# Shaping a nanobody against a VapC toxin

A loop glutamate, flanked by helices bearing tyrosine, leucine and arginine, marks this site on the type II toxin-antitoxin system VapC family toxin from Haloplanus rubicundus.

Target sequence: MRVVDTTFLVDYLDGHDAVRDYLGAHPDVYVTPAPAFTEVLQGEVYKSDRSTVDVPGARDALEFVDVVGVDERLAVAAAEFAGEVFPPGPKMGAVDALVGALARREGATVVTNDADLTHSETQAVVAVDAYRN

Starting nanobody (VHH): EVQLVESGGGLVQPGGSLRLSCAASGSILSIFAMAWYRQAPGKGRELVAGISSRGSTKYADSVKGRFTISRDNAKNTLYLQMNSLRPEDTAVYYCAFAPGLSVRPSLYLYWGQGTLVTVSS

Backbone model:
Amino acid sequence: MRVVDTTFLVDYLDGHDAVRDYLGAHPDVYVTPAPAFTEVLQGEVYKSDRSTVDVPGARDALEFVDVVGVDERLAVAAAEFAGEVFPPGPKMGAVDALVGALARREGATVVTNDADLTHSETQAVVAVDAYRN
Amino acid sequence: EVQLVESGGGLVQPGGSLRLSCAASGSILSIFAMAWYRQAPGKGRELVAGISSRGSTKYADSVKGRFTISRDNAKNTLYLQMNSLRPEDTAVYYCAFAPGLSVRPSLYLYWGQGTLVTVSS
């Protein structure tokens, strides 16, 4: 199982070679927390220069990703995850904390290029694969 | 490594039929969406038909009602049944696999080498 963040999925939709190469080399179950998925779909909405939005098309392209809902237990786990990283690691945003906490709960690897998630202090708490480096 | 091999192309009269097959080698899983693209001489690749990993289908308007896409997950094989063929269907046909179904060719991970379909008198 691999947990992916917003940037990974945006890079996939943009046809980025690094993401395509990673997906081809690592057949697995891919998951993301619902807030990260919302950010990806909003990104597609904001790229439109008209009111026409292809959210169904973006969902179809992302069908390989299982979207995980956020309950209170995961929300608390995200805060605890962030607190184990900081200090001395980075202060991370809520979506990054949900990504990290979901991965740790499932014994999964985070796949990301985000600087807060690839930080050495974060990698001490959860397994992380950087796909661009 | 995944390899895609198309077959079933050839010369056919207008109004005729062909069935294209795309056999996948390697560890292709039922989690992939699969598509047929075509490229006529001097033109870009266009989506002809696609089938999602969950079995949902999509067709170009120019082929609706004439072409049928199907897949056999047990054999890792994609099919395109082409009926009522027209001269404008003449193209090299490619199969392509991606994690999700898209009209964006850049999202497809694996491409076949293509099979030529010629519709002529």
């Amino acid at each position: 199982m691999r947990v992916v963040d917003t940037t990974f999925l945006v890079d996939y939709l943009d046809g980025h070679d690094a993401v395509r190469d990673y997906l081809g080399a690592h057949p697995d179950v891919y998951v993301t927390p619902a807030p990260a998925f919302t950010e990806v779909l909003q990104g597609e909405v904001y790229k439109s220069d008209r009111s026409t939005v292809d959210v169904p098309g973006a969902r179809d392209a992302l069908e390989f990703v299982d979207v995980v809902g956020v309950d209170e237990r995961l929300a608390v786990a995200a805060a605890e995850f962030a607190g184990e990283v900081f200090p001395p690691g980075p202060k991370m945003g809520a979506v990054d904390a949900l990504v990290g906490a979901l991965a740790r709960r499932e014994g999964a690897t985070v796949v990301t290029n985000d600087a807060d998630l690839t930080h050495s202090e974060t990698q001490a708490v959860v397994a992380v694969d950087a796909y661009r480096n | 490594e995944v390899q895609l091999v198309e077959s079933g192309g050839g010369l056919v009269q207008p109004g005729g039929s062909l069935r294209l097959s795309c056999a996948a080698s390697g560890s292709i899983l039922s989690i992939f969406a699969m598509a047929w693209y075509r490229q006529a001489p001097g033109k870009g690749r266009e989506l002809v038909a696609g089938i999602s990993s969950r079995g949902s289908t999509k067709y170009a308007d120019s082929v609706k009602g004439r072409f049928t896409i199907s897949r056999d997950n047990a054999k890792n094989t994609l099919y395109l049944q082409m009926n009522s063929l027209r001269p404008e269907d003449t193209a090299v046909y490619y199969c392509a696999f991606a994690p999700g179904l898209s009209v964006r060719p850049s999202l497809y991970l694996y491409w076949g080498q293509g099979t030529l379909v010629t519709v002529s008198s």

All structures and binding effects here are computed predictions, not experimental findings. Residues are numbered sequentially along each chain, without an antibody scheme. Each round tested a nanobody edit against the baseline, the best design up to then.

## CDR3 along the helices

The first round tried G100W in CDR3, where glycine lightly brushed the target's Tyr12, Asp60, Ala61, Glu63 and Phe64. The edit was expected to hurt badly, and no reliable pose emerged. With so many neighbours close by, there was probably no room for an indole ring.

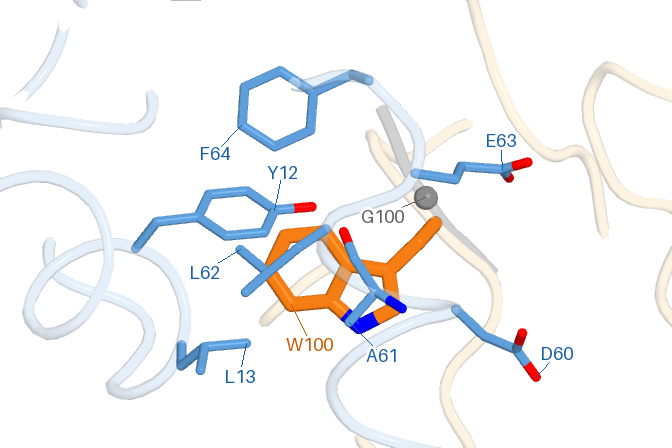
G100W overlaid on the baseline pose near Tyr12, Asp60, Ala61, Glu63 and Phe64, with the old side chain gray, the new one orange and target residues blue. Throughout, dashed lines are the polar contacts of just the one model drawn; the discussion ignores those that don't recur across predictions.

Next door, P99D replaced a proline that rested against the target's Tyr12 and Phe64. A large loss in predicted binding followed, leaving the pose uncertain. Aspartate likely suited this aromatic patch poorly, and it also lacks the ring that restrains the backbone.

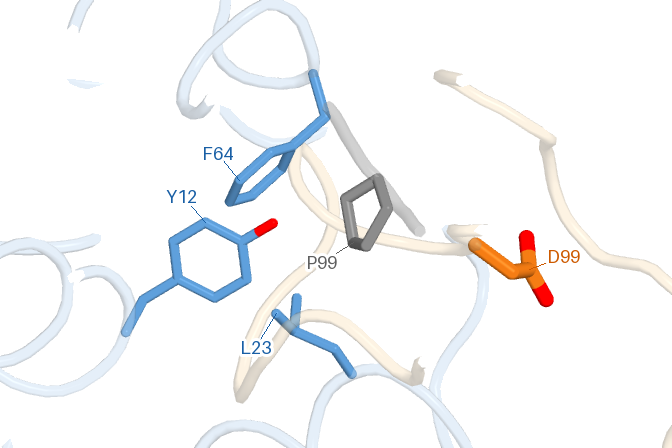
P99D overlaid on the baseline pose beside the target's Tyr12, Leu23 and Phe64.

L109H changed a CDR3 leucine lying against the target's Arg20 and Leu23. It was expected to hurt considerably. The complex could not be modelled confidently, but a flat, polar imidazole may be a poor partner for leucine and the hydrocarbon stem of arginine.

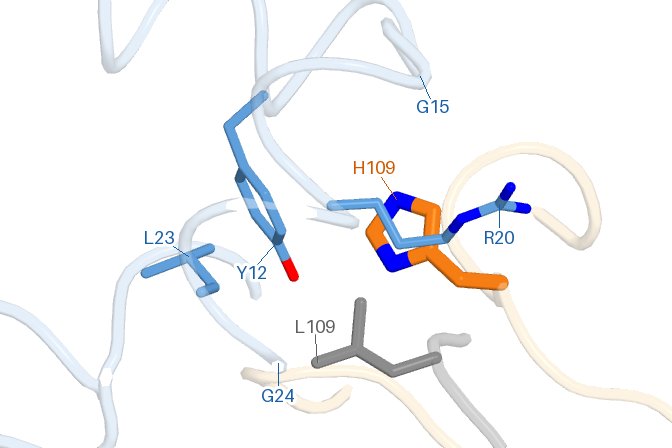
L109H with the target's Tyr12, Arg20, Leu23 and Gly24.

L109T exchanged the same leucine, with its Arg20 and Leu23 contacts, for threonine. This was expected to hurt too, though less severely, and again gave no dependable pose. Both replacements added polarity, suggesting that the spot favored a nonpolar side chain.

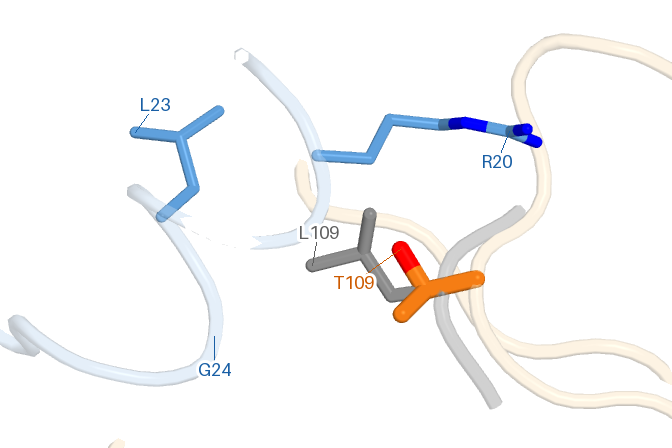
L109T near the target's Arg20, Leu23 and Gly24.

G100R returned to the glycine grazing the target's Tyr12 and the stretch around Glu63. Predicted binding fell sharply, with no trustworthy placement. Arginine might seem a match for the nearby acids, but as with tryptophan, bulk was the likely obstacle.

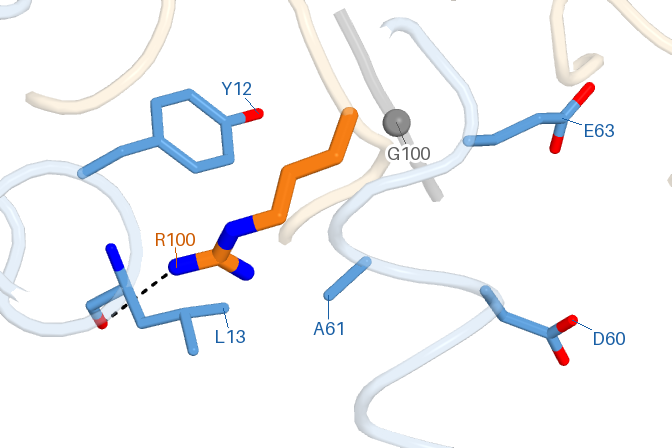
G100R among the target's Tyr12, Leu13, Asp60, Ala61 and Glu63.

Y110N altered a CDR3 tyrosine that only skimmed the target's Gly24. It was expected to make little difference and was not kept. Asparagine made no lasting contact, while the binder's Ile31 settled against target Pro27 and its Ser53 lost a hydrogen bond to Glu63. The tyrosine apparently contributed little.

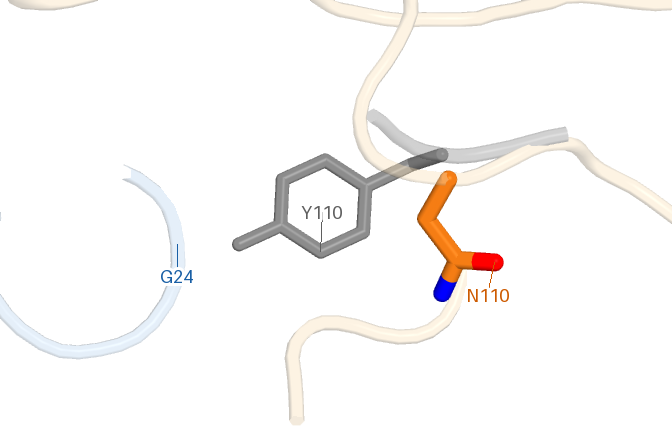
Y110N beside the target's Gly24.

L101K replaced a CDR3 leucine whose backbone hydrogen-bonded to the backbones of target Asp60 and Ala61, and also to Glu63. The edit was expected to hurt, and the pose became unreliable. Lysine has the same backbone groups, so leucine's shape may have helped hold them in position.

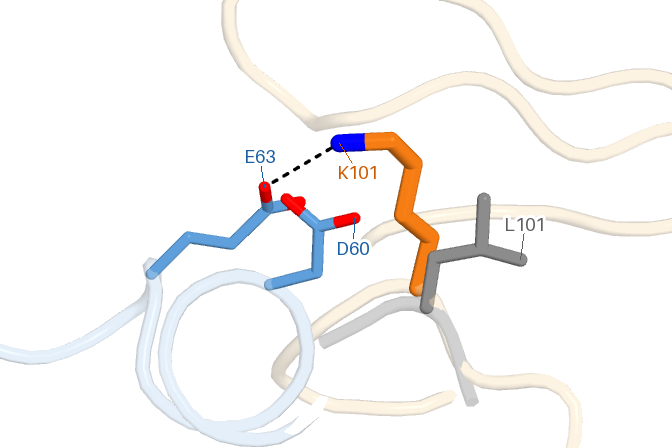
L101K near the target's Asp60 and Glu63.

In the next round came S106I, at a CDR3 serine whose backbone hydrogen-bonded to the target's Arg20. It was expected to help and joined the baseline. Isoleucine kept that bond, while the binder's Leu101 lost its bond to Glu63. These contacts do not explain the gain, although a branched side chain might have steadied the loop.

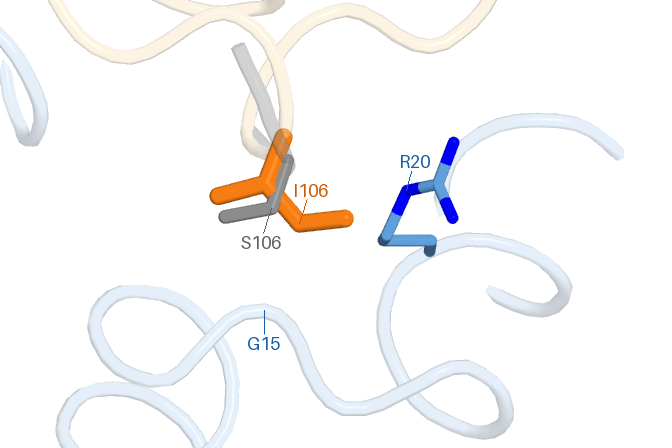
S106I with the target's Gly15 and Arg20.

## CDR2 at the acidic edge

S53A removed a CDR2 hydroxyl that, in this baseline, hardly reached the target's Glu63. Predicted binding was essentially unchanged, so serine stayed. Alanine was similarly remote, and the binder's Leu107 lost its packing against Tyr12. The hydroxyl seemed dispensable in that setting.

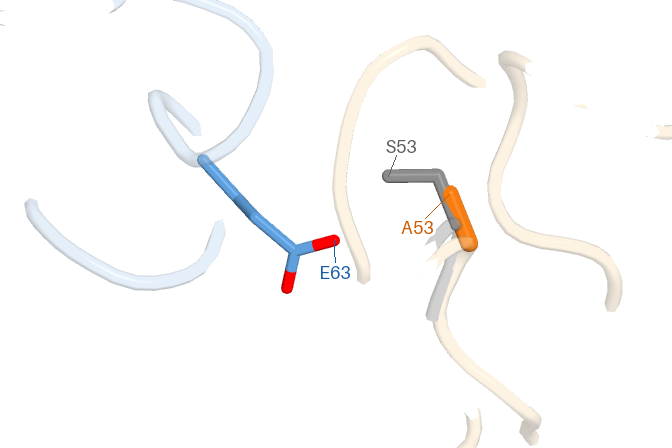
S53A beside the target's Glu63.

S52H enlarged the neighbouring serine, which also just grazed target Glu63. This edit was expected to help, and it was carried forward. Histidine lay against Asp60 and Glu63 and hydrogen-bonded to the latter, while the binder's Leu101 regained its backbone bond to Glu63. The ring probably spanned a gap that serine could not, bringing a donor to the carboxylate.

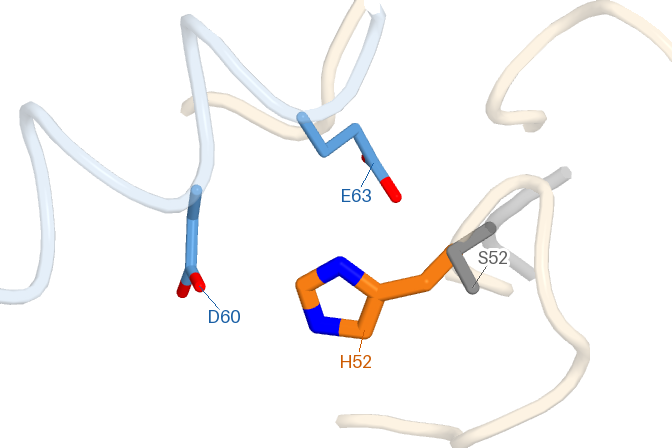
S52H with the target's Asp60 and Glu63.

## The middle of CDR3

S102R put arginine in place of a serine in faint contact with the target's Ala61. It was expected to hurt a great deal, and no convincing pose remained. The long, charged side chain may have crowded the adjacent backbone pairing.

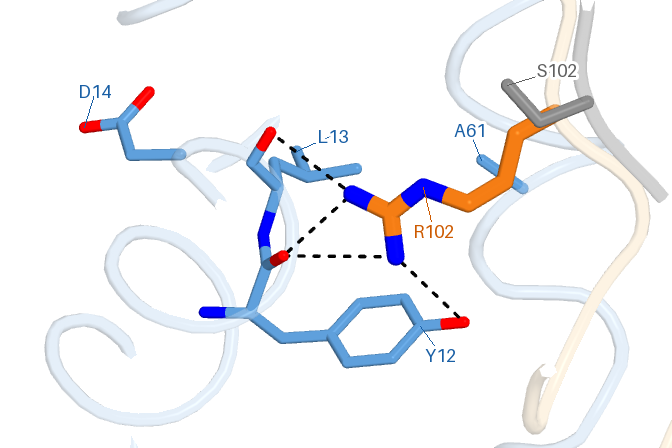
S102R near the target's Tyr12, Leu13, Asp14 and Ala61.

L101I swapped in an isomer of the leucine whose backbone bonded to target Asp60, Ala61 and Glu63. Predicted binding declined. The pairing with Asp60 and Ala61 survived, but the Glu63 bond disappeared, and the binder's Leu29 came to rest on Pro27. Together with lysine, this suggested that leucine's particular shape mattered, since nonpolar character alone was not enough.

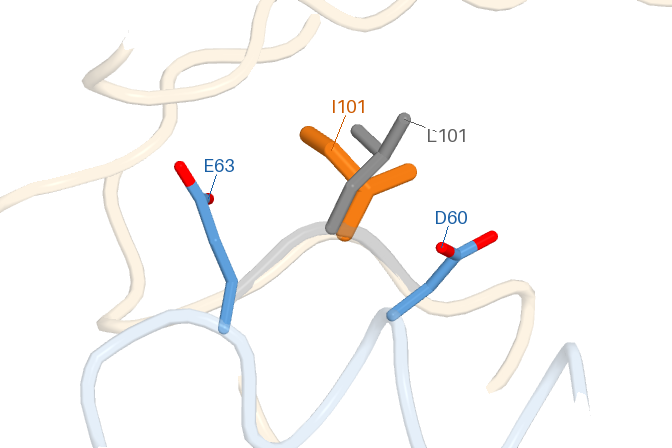
L101I near the target's Asp60 and Glu63.

## The CDR1 and CDR2 flank

S30A changed a CDR1 serine with no persistent target contact. The edit was expected to help and entered the baseline. Alanine made no steady contact either, so the interface offered no explanation.

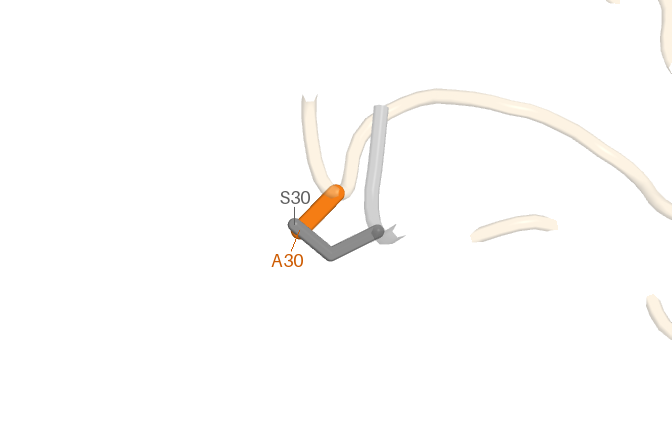
S30A, with no target residue close enough to be drawn.

H52S took out the histidine that lay against target Asp60 and Glu63 and hydrogen-bonded to Glu63. The reversal was expected to hurt. Serine scarcely reached the glutamate, and the binder's Ser53 and Leu101 also lost their bonds to it. Histidine thus appeared to support the surrounding network as well as bonding directly.

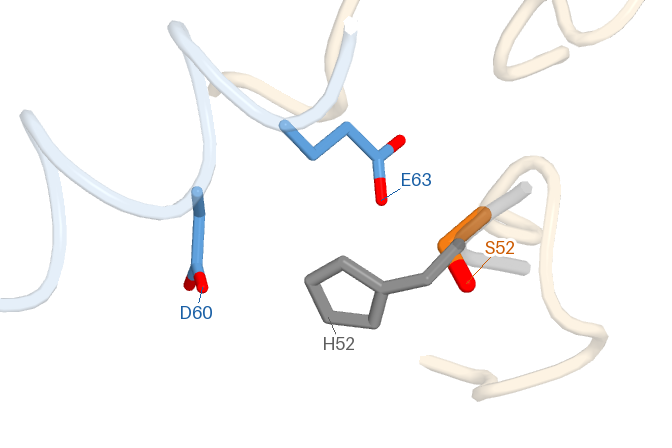
H52S beside the target's Asp60 and Glu63.

## CDR3 around Leu13 and Phe64

L107A shortened a leucine nestled against the target's Leu13. A steep drop in binding was predicted. Alanine lost that packing and only brushed Tyr12, probably leaving a hydrophobic surface uncovered.

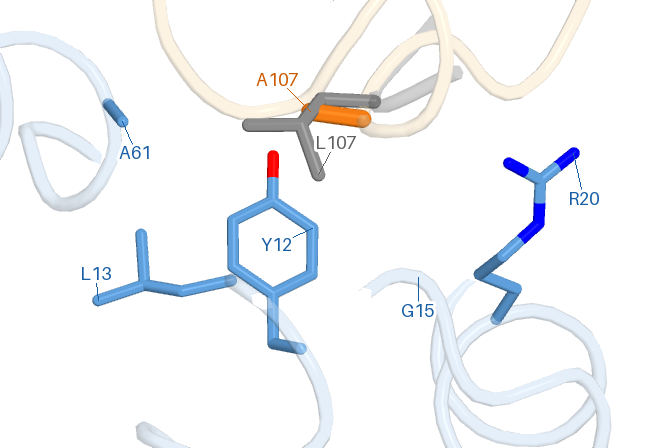
L107A with the target's Tyr12, Leu13, Gly15, Arg20 and Ala61.

G100S added a small side chain to the glycine skimming target Tyr12, Asp60, Ala61 and Glu63. It was expected to hurt, though less than tryptophan or arginine had. Serine hydrogen-bonded to the Phe64 backbone, and the binder's Ile31 and Phe32 gained packing against Pro27, Asp28 and Leu23. However, His52 lost its packing on Asp60 and Glu63, and Ser53 lost its backbone bond to Glu63. Even a small side chain seemed to shift the binder away from the acidic edge.

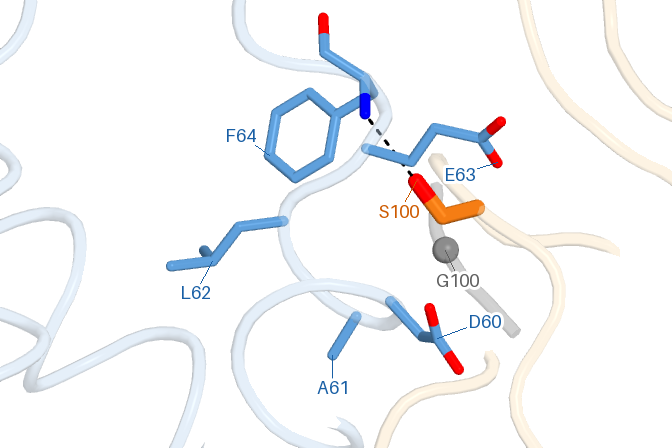
G100S near the target's Asp60, Ala61, Glu63 and Phe64.

## The assembled interface

The best design combined S30A, S52H and S106I. It was predicted to bind far better than the start, with moderate confidence in the modelled interface.

Final sequence: EVQLVESGGGLVQPGGSLRLSCAASGSILAIFAMAWYRQAPGKGRELVAGIHSRGSTKYADSVKGRFTISRDNAKNTLYLQMNSLRPEDTAVYYCAFAPGLSVRPILYLYWGQGTLVTVSS

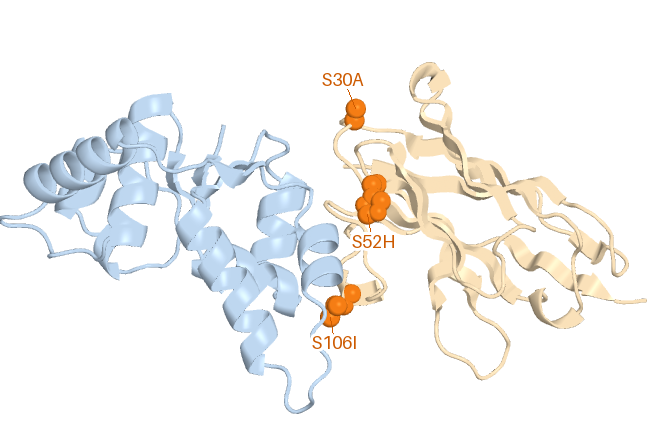
The final complex, with the target pale blue, the binder pale orange and the side chains that differ from the start shown as orange spheres.

## What this target wants

The predictions favored nonpolar CDR3 residues over the target's hydrophobic surfaces: Pro99 against Tyr12 and Phe64, Leu107 against Leu13, and Leu109 against the Arg20 helix. Backbone hydrogen bonds accompanied this packing, from the binder's Leu101 to Ala61 and Glu63, and from its Ile106 and Tyr108 to Arg20. The binder's Arg104 also bonded to the Leu13 backbone, though it was never varied.

At the acidic edge, the models preferred histidine at binder position 52, with the reach to pack and hydrogen-bond at Glu63. They also favored leucine at 101 and, for less clear reasons, isoleucine at 106 and alanine at 30. Positions 53 and 110 tolerated the edits tried.

The predictions argued against adding a side chain at Gly100, shrinking Leu107, or making positions 99 and 109 polar. Nearby acids were not reason enough to add positive charge, since basic residues at 100, 101 and 102 were all expected to hurt.